Shaping a minibinder against a putative Fur family regulator

A surface crowded with arginines poses a chemical problem: a partner must accommodate long, charged, well-hydrated side chains while also fitting the nonpolar groups and exposed backbone between them. The site considered here, on a putative Fur family transcriptional regulator from Chloroflexota, is such a surface. All structures, and all gains, losses and ties in binding, are computational estimates rather than measurements.

The target sequence is: MSHSLHQSLAARGYRLTAARRAILDTLLDSGGHLTADELTDLVRGRSAGIGRMTVYRTLELLCGLGLLRPVYQGTGAAHYVLMHDGHHHHLVCSGCGRVIEFDECALGDLPARIAGRYGFRVEGHLLELYGVCVECS

The starting binder, 69 residues long, is: GEEEEEEEELIKEELKEEVAGKFDKIENKFIKTIEKLKSSGASSSEIREKEREADEFFEFSMKVMKLLN

Structure prediction before any mutation:
């Protein structure tokens, strides 16, 4: 698996501090789709010196760079999801919270048609499907 | 121009990172104090009061970080 998240941050001139590295590693190892509090708990398990404020600031930085996006599921807390080349496709079980990433893009040429109609260069998209897995139905 | 604006944004972001780290160090001191109170058998009310103080500090930290944006 590519470690492009670390490279993307460094390529934009941001320092890859020990704290930022730990947070990025935790995001990649978990597969993403975490709240800020969940990420903080996981990061503290790896490095006890990293706190909530550093995690929140790193999430804001990554969102500003387009490497993460917040997704709201009606729980009040955003889940942060990894963007892969501007794309993200997840199935999310509303019963157990299970998250499955899939590669197939069902949108076909829709992004290109919309870009042409409204004068945009589309750089990516996010598709999340919500439902209930077999084990929760 | 554009190069100066990009450099200013990098400096601001690195400063915000440093400030966040300093707030984390203070929160970690609260966490350590709370752990000592628990291990020493302090009363529930004493522990809850220190936990409330830690929560108030975090809320303050969040407000400060929002102003820096």
């Amino acid at each position: 698996m590519s470690h492009s998240l670390h490279q993307s941050l460094a390529a934009r001139g941001y320092r890859l501090t020990a704290a930022r590295r730990a947070i990025l590693d935790t995001l990649l190892d978990s597969g993403g789709h975490l709240t800020a509090d969940e990420l903080t708990d996981l990061v503290r398990g790896r490095s006890a010196g990293i706190g909530r404020m550093t995690v929140y600031r790193t999430l804001e930085l990554l969102c500003g760079l387009g490497l993460l996006r917040p997704v709201y599921q009606g729980t009040g807390a955003a889940h942060y999801v990894l963007m892969h080349d501007g794309h993200h496709h997840h199935l999310v079980c509303s019963g157990c919270g299970r998250v499955i990433e899939f590669d197939e893009c069902a949108l076909g040429d829709l992004p290109a048609r919309i870009a042409g109609r409204y004068g945009f260069r589309v750089e990516g998209h996010l598709l999340e499907l919500y439902g209930v897995c077999v084990e929760c139905s | 121009g554009e190069e100066e604006e990009e450099e200013e944004e990098l400096i601001k972001e690195e400063l915000k990172e440093e400030v966040a780290g300093k707030f984390d160090k203070i929160e970690n001191k609260f966490i350590k104090t709370i752990e000592k109170l628990k291990s020493s058998g302090a009363s529930s009310s004493e522990i809850r009061e220190k936990e409330r103080e830690a929560d108030e500090f975090f809320e303050f930290s969040m407000k400060v970080m929002k102003l820096l944006n």

The binder's first helix runs past target Y14, R15, R20 and R57 toward R44 and R52, while its second lies against target M53 and Y56. Each variant is built from and compared with the reference, the best design so far, which is initially the starting binder.

The first swap, M62K, replaces a second-helix methionine that rests on target M53 and Y56. The binder is now predicted to bind more readily, and this variant becomes the reference. Lysine keeps both contacts, plausibly through its hydrocarbon stem, and binder A54 gains a backbone hydrogen bond with target R52. The local contacts do not explain why lysine is preferred.

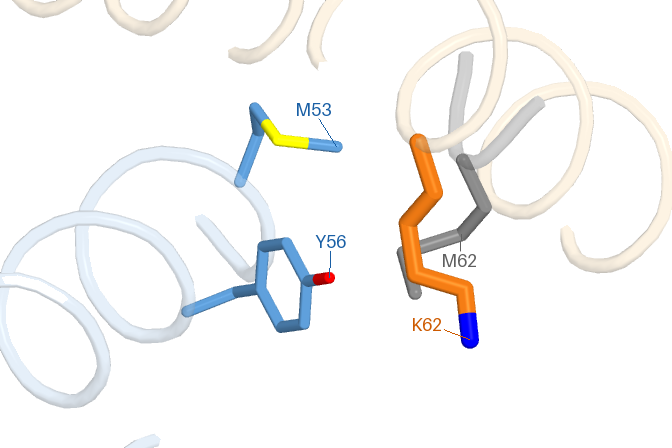
Binder swap M62K beside target M53 and Y56, with the old side chain gray, the new one orange and target residues blue. Throughout, dashed lines are the polar contacts of just the one model drawn; the description keeps to bonds found in a majority of the models.

Next come F58H and K66Q. Binder F58 lies against target R52, M53 and Y56, whereas K66 only grazes Y56. The predicted consequence is greatly weakened binding, and the reference stands. No reliable bound arrangement emerges. Smaller, more polar histidine may be a poor substitute for the phenyl ring, although the swaps are not tested separately.

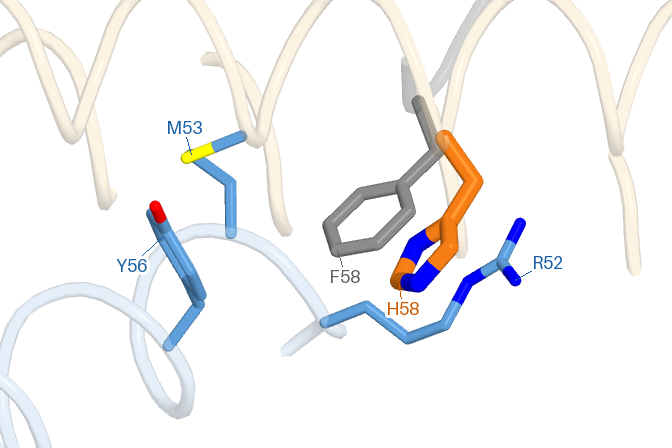
Binder swap F58H, overlaid on the reference pose, near target R52, M53 and Y56.

E17K and E27V replace first-helix glutamates that form salt bridges, E17 with target R20 and E27 with target R44 and R52. The computed verdict is strongly detrimental, and neither is kept. The binder cannot be placed with confidence, probably because reversing one charge and removing another undermines its attraction to the arginines.

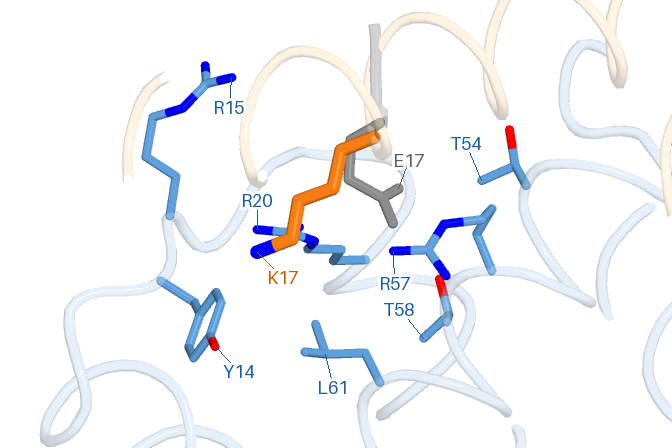
Binder swap E17K, overlaid on the reference pose, with target residues including R15, R20 and R57.

E14D shortens an acid paired with target R15 and R20, while K16L replaces a lysine lying against the similarly charged target R57. With these swaps the binder is expected to bind more readily, and both enter the reference. Binder D14 keeps the salt bridges, L16 still touches target R57, and binder E17 gains a hydrogen bond to target T17, though some hydrogen bonds elsewhere disappear. Relief of charge repulsion is a plausible reason, but the gain belongs to the pair.

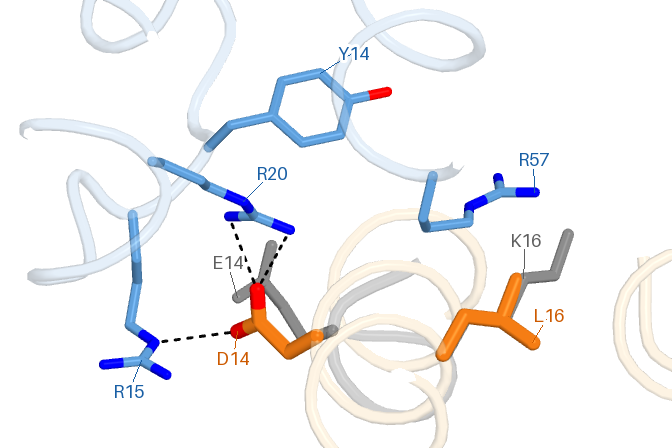
Binder swaps E14D and K16L with target Y14, R15, R20 and R57.

E9A trims a first-helix glutamate that only brushes target Y14. The modelled consequence is preserved binding, so the reference is unchanged. Alanine makes no lasting contact, suggesting that this position is peripheral.

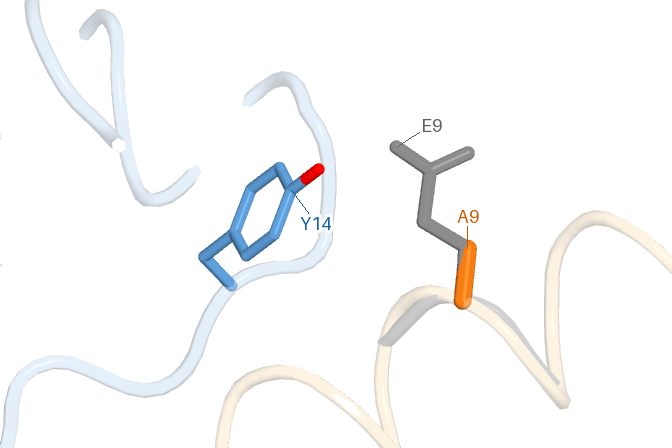
Binder swap E9A beside target Y14.

D14Y replaces the aspartate bridging target R15 and R20, and N28Q lengthens a side chain at the fringe of target R44, A48 and G49. The pair is computed to be inconsequential and is not adopted. Binder Y14 leans on target R15, while Q28 has no steady partner. New salt bridges, from binder E13 to target R20 and from binder E17 and E18 to target R15, may compensate for the missing acid.

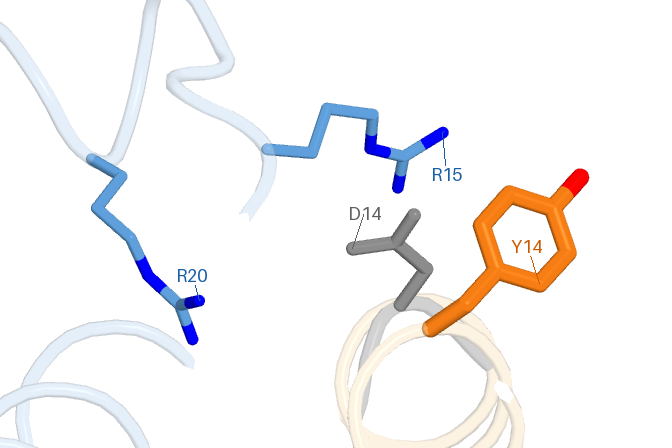
Binder swap D14Y with target R15 and R20.

F23Q and S61N alter a residue on each helix, both touching target M53. The binder is predicted to bind about as before, and the reference stays. Both amides still meet the methionine, so an aromatic ring appears unnecessary at binder position 23.

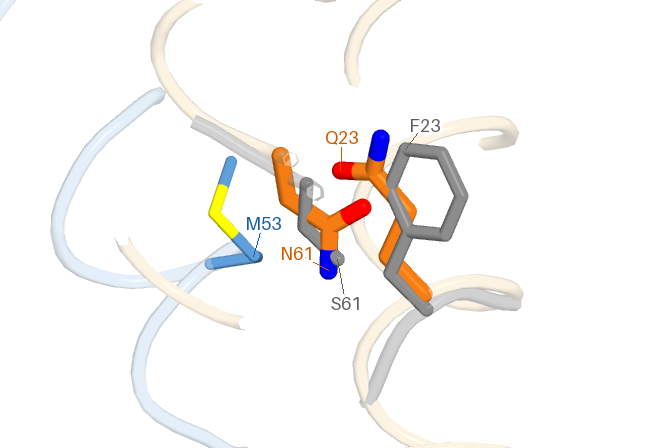
Binder swaps F23Q and S61N around target M53.

E17H changes the glutamate that hydrogen-bonds to target T17 and pairs with R20, while A20I enlarges an alanine against target M53. The expected consequence is much weaker binding, and both are discarded. Histidine keeps the hydrogen bond but loses the salt bridge. Isoleucine reaches target M53, T54 and R57, while binder L16 and F23 lose their contacts. Lost charge pairing, crowding or both could be responsible.

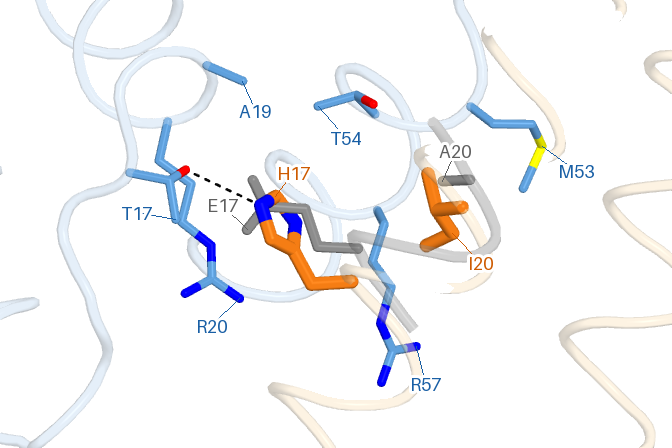
Binder swaps E17H and A20I with target T17, R20, M53, T54 and R57.

I31M and D55N change residues that skim target R44 and R52, respectively. The computed verdict is neutral, leaving the reference in place. Binder M31 makes no steady contact and N55 remains marginal, which suggests that an acid contributes little when it scarcely reaches an arginine.

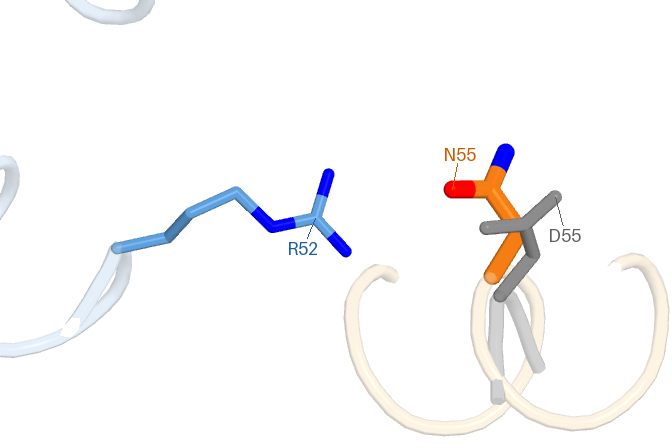
Binder swap D55N beside target R52.

D24S and E27T exchange acids for small hydroxyl-bearing residues. Binder D24 hydrogen-bonds to the target backbone from G51 through T54 and to the T54 side chain; E27 pairs with target R44 and R52. The binder is now predicted to bind far less readily, and the variant is dropped. No dependable pose is found. That backbone begins a target helix, where exposed amide groups typically welcome a carboxylate, so serine may be an inadequate replacement. Losing the salt bridges could also matter.

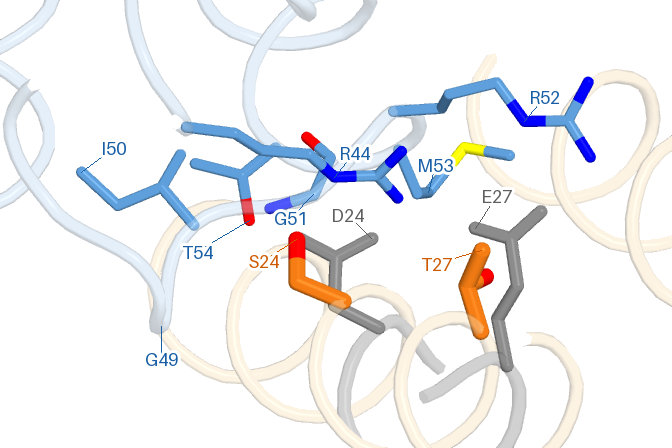
Binder swaps D24S and E27T, overlaid on the reference pose, near target R44 and G49 through T54.

L16F enlarges the leucine resting on target R57, and E27R reverses the charge facing target R44 and R52. The modelled consequence is severely weakened binding, so the reference holds. The binder's placement becomes uncertain. Repulsion among arginines is a likely cause, although the bulkier phenylalanine may contribute.

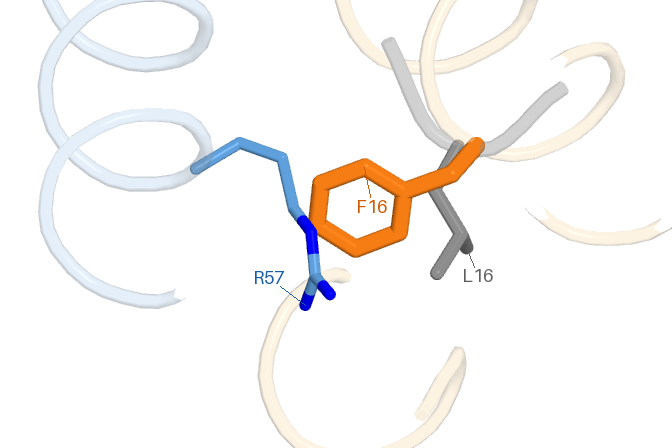
Binder swap L16F, overlaid on the reference pose, beside target R57.

A54S alters a residue with no steady contact in the reference, and N69Q lengthens the terminal residue, which hydrogen-bonds to target R57. The predicted effect is negligible, and neither is retained. Binder S54 makes a backbone hydrogen bond with target R52, while Q69 only grazes target R57 and E60. Hydrogen bonds gained and lost across the interface may roughly cancel.

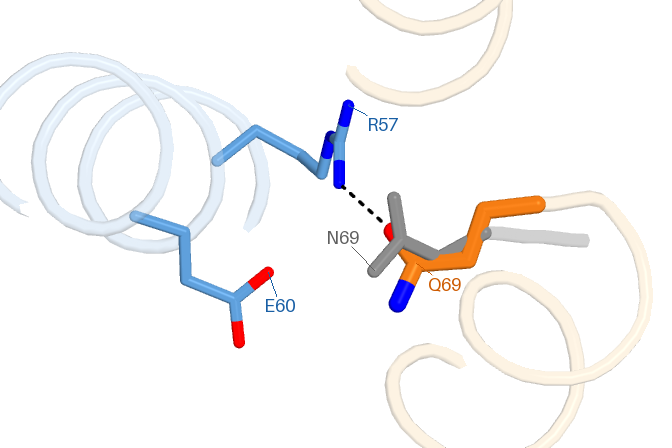
Binder swap N69Q with target R57 and E60.

E13D shortens an acid that touches target Y14 and L61, pairs with R57 and makes a backbone hydrogen bond with R20. Alongside it, K62R changes the lysine on target M53. The binder is expected to bind more readily, and this becomes the reference. Binder D13 keeps target Y14 and forms salt bridges with both R20 and R57, as binder D14 gives up R20. Binder R62 touches target M53 and Y56. Better charge placement or broader packing could account for the gain.

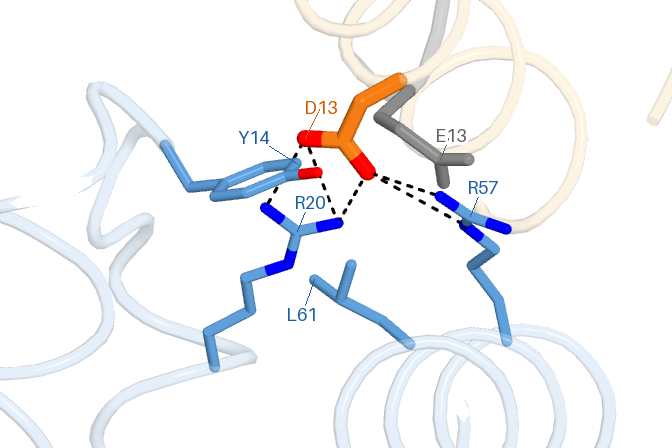
Binder swap E13D with target Y14, R20, R57 and L61.

I31D and S61E introduce acids where the binder brushes target R44 and rests on target M53, respectively. The computed consequence is preserved binding, with no change of reference. Both new residues keep those contacts, but binder E27 loses its bridge to target R44 and binder M65 leaves target M53. Extra negative charge seems to offer little without new pairing.

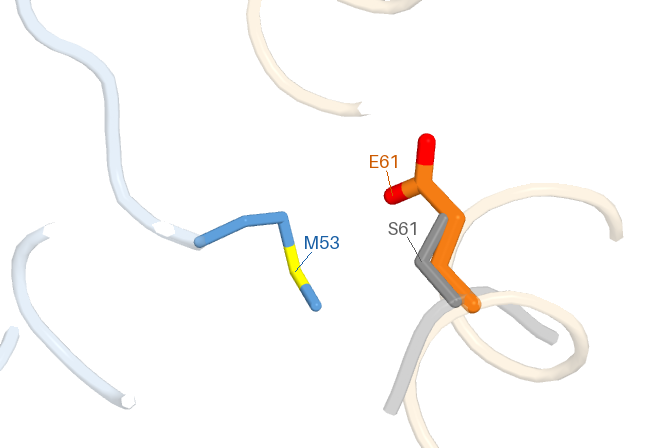
Binder swap S61E beside target M53.

E17I and D24M put nonpolar side chains in place of the acid at target T17 and R20 and the acid at the backbone of target G51 through T54. The predicted verdict is strongly detrimental, and both are rejected. No convincing complex forms in the model, presumably because neither replacement can reproduce a carboxylate's polar interactions.

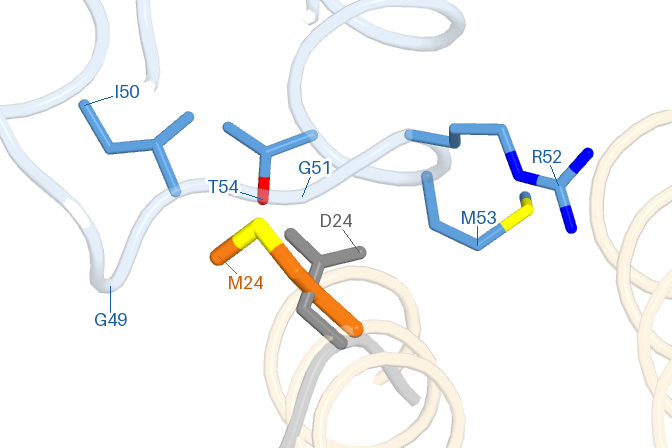
Binder swap D24M, overlaid on the reference pose, near target G49 through T54.

L10E replaces a leucine lying on target G13 and Y14, while D13E lengthens the acid between target R20 and R57 again. The binder is predicted to bind less readily, so the reference is kept. Binder E10 has no stable contact, whereas E13 retains the salt bridges. Lost nonpolar packing is a reasonable explanation, but the longer acid may share responsibility.

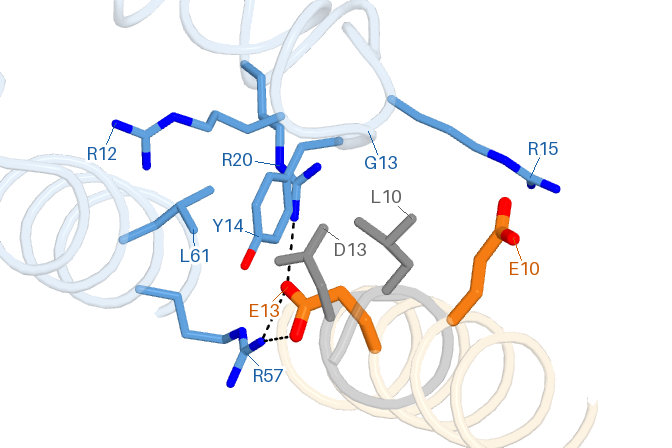
Binder swaps L10E and D13E with target residues including G13, Y14, R20 and R57.

E4L changes a residue without a steady target partner, and R62K restores lysine where arginine touches target M53 and Y56. The modelled consequence is essentially unchanged binding, and the reference remains. Binder L4 makes no lasting contact, and K62 keeps only target M53. This hints that the earlier gain from E13D with K62R owes more to the aspartate.

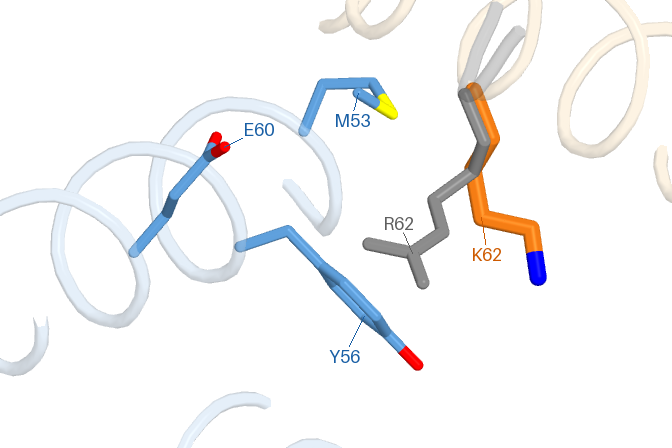
Binder swap R62K with target M53, Y56 and E60.

D24F, made alone, replaces the aspartate hydrogen-bonded to target G51 through T54. The computed verdict is strongly detrimental, and the swap is not kept. No trustworthy pose remains. A bulky ring cannot accept those hydrogen bonds, supporting the inference that this position needs a compact acid to cap the target helix.

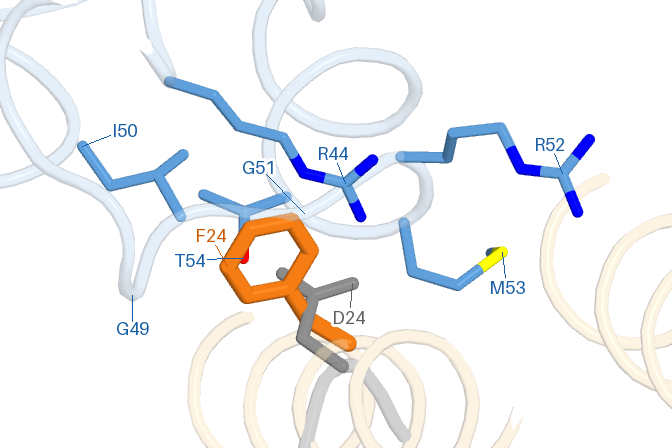
Binder swap D24F, overlaid on the reference pose, near target R44 and G49 through T54.

The best design overall carries E13D, E14D, K16L and M62R relative to the start. It has a confidently modelled interface and is predicted to bind far better than the starting binder.

Its sequence is: GEEEEEEEELIKDDLLEEVAGKFDKIENKFIKTIEKLKSSGASSSEIREKEREADEFFEFSRKVMKLLN

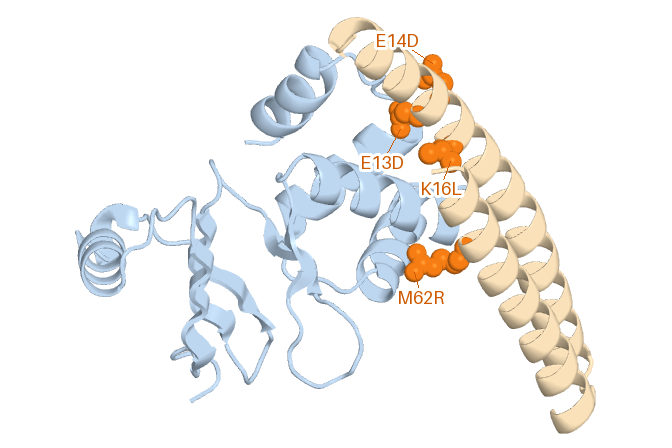
The whole final complex, with the target pale blue, the binder pale orange and side chains that differ from the start as orange spheres.

The predictions favor precisely placed acids along the binder's first helix. The clearest case is D24, at the start of a target helix. Binder D13 pairs with target R20 and R57, binder E17 with target R20, and binder E27 with target R44 and R52, although the evidence for these comes from paired swaps.

They also favor nonpolar contact beside those charges: binder L10 on target G13 and Y14, an uncharged L16 on target R57, and a small A20 and aromatic F58 against target M53, again judged from paired swaps. At binder position 62, lysine is preferred to methionine, and arginine appears to serve about as well. Binder positions 14, 23 and 61 tolerate the alternatives tried, as does much of the periphery. The changes to avoid are removing or reversing the central acids, crowding position 20, and making positions 10 or 58 more polar.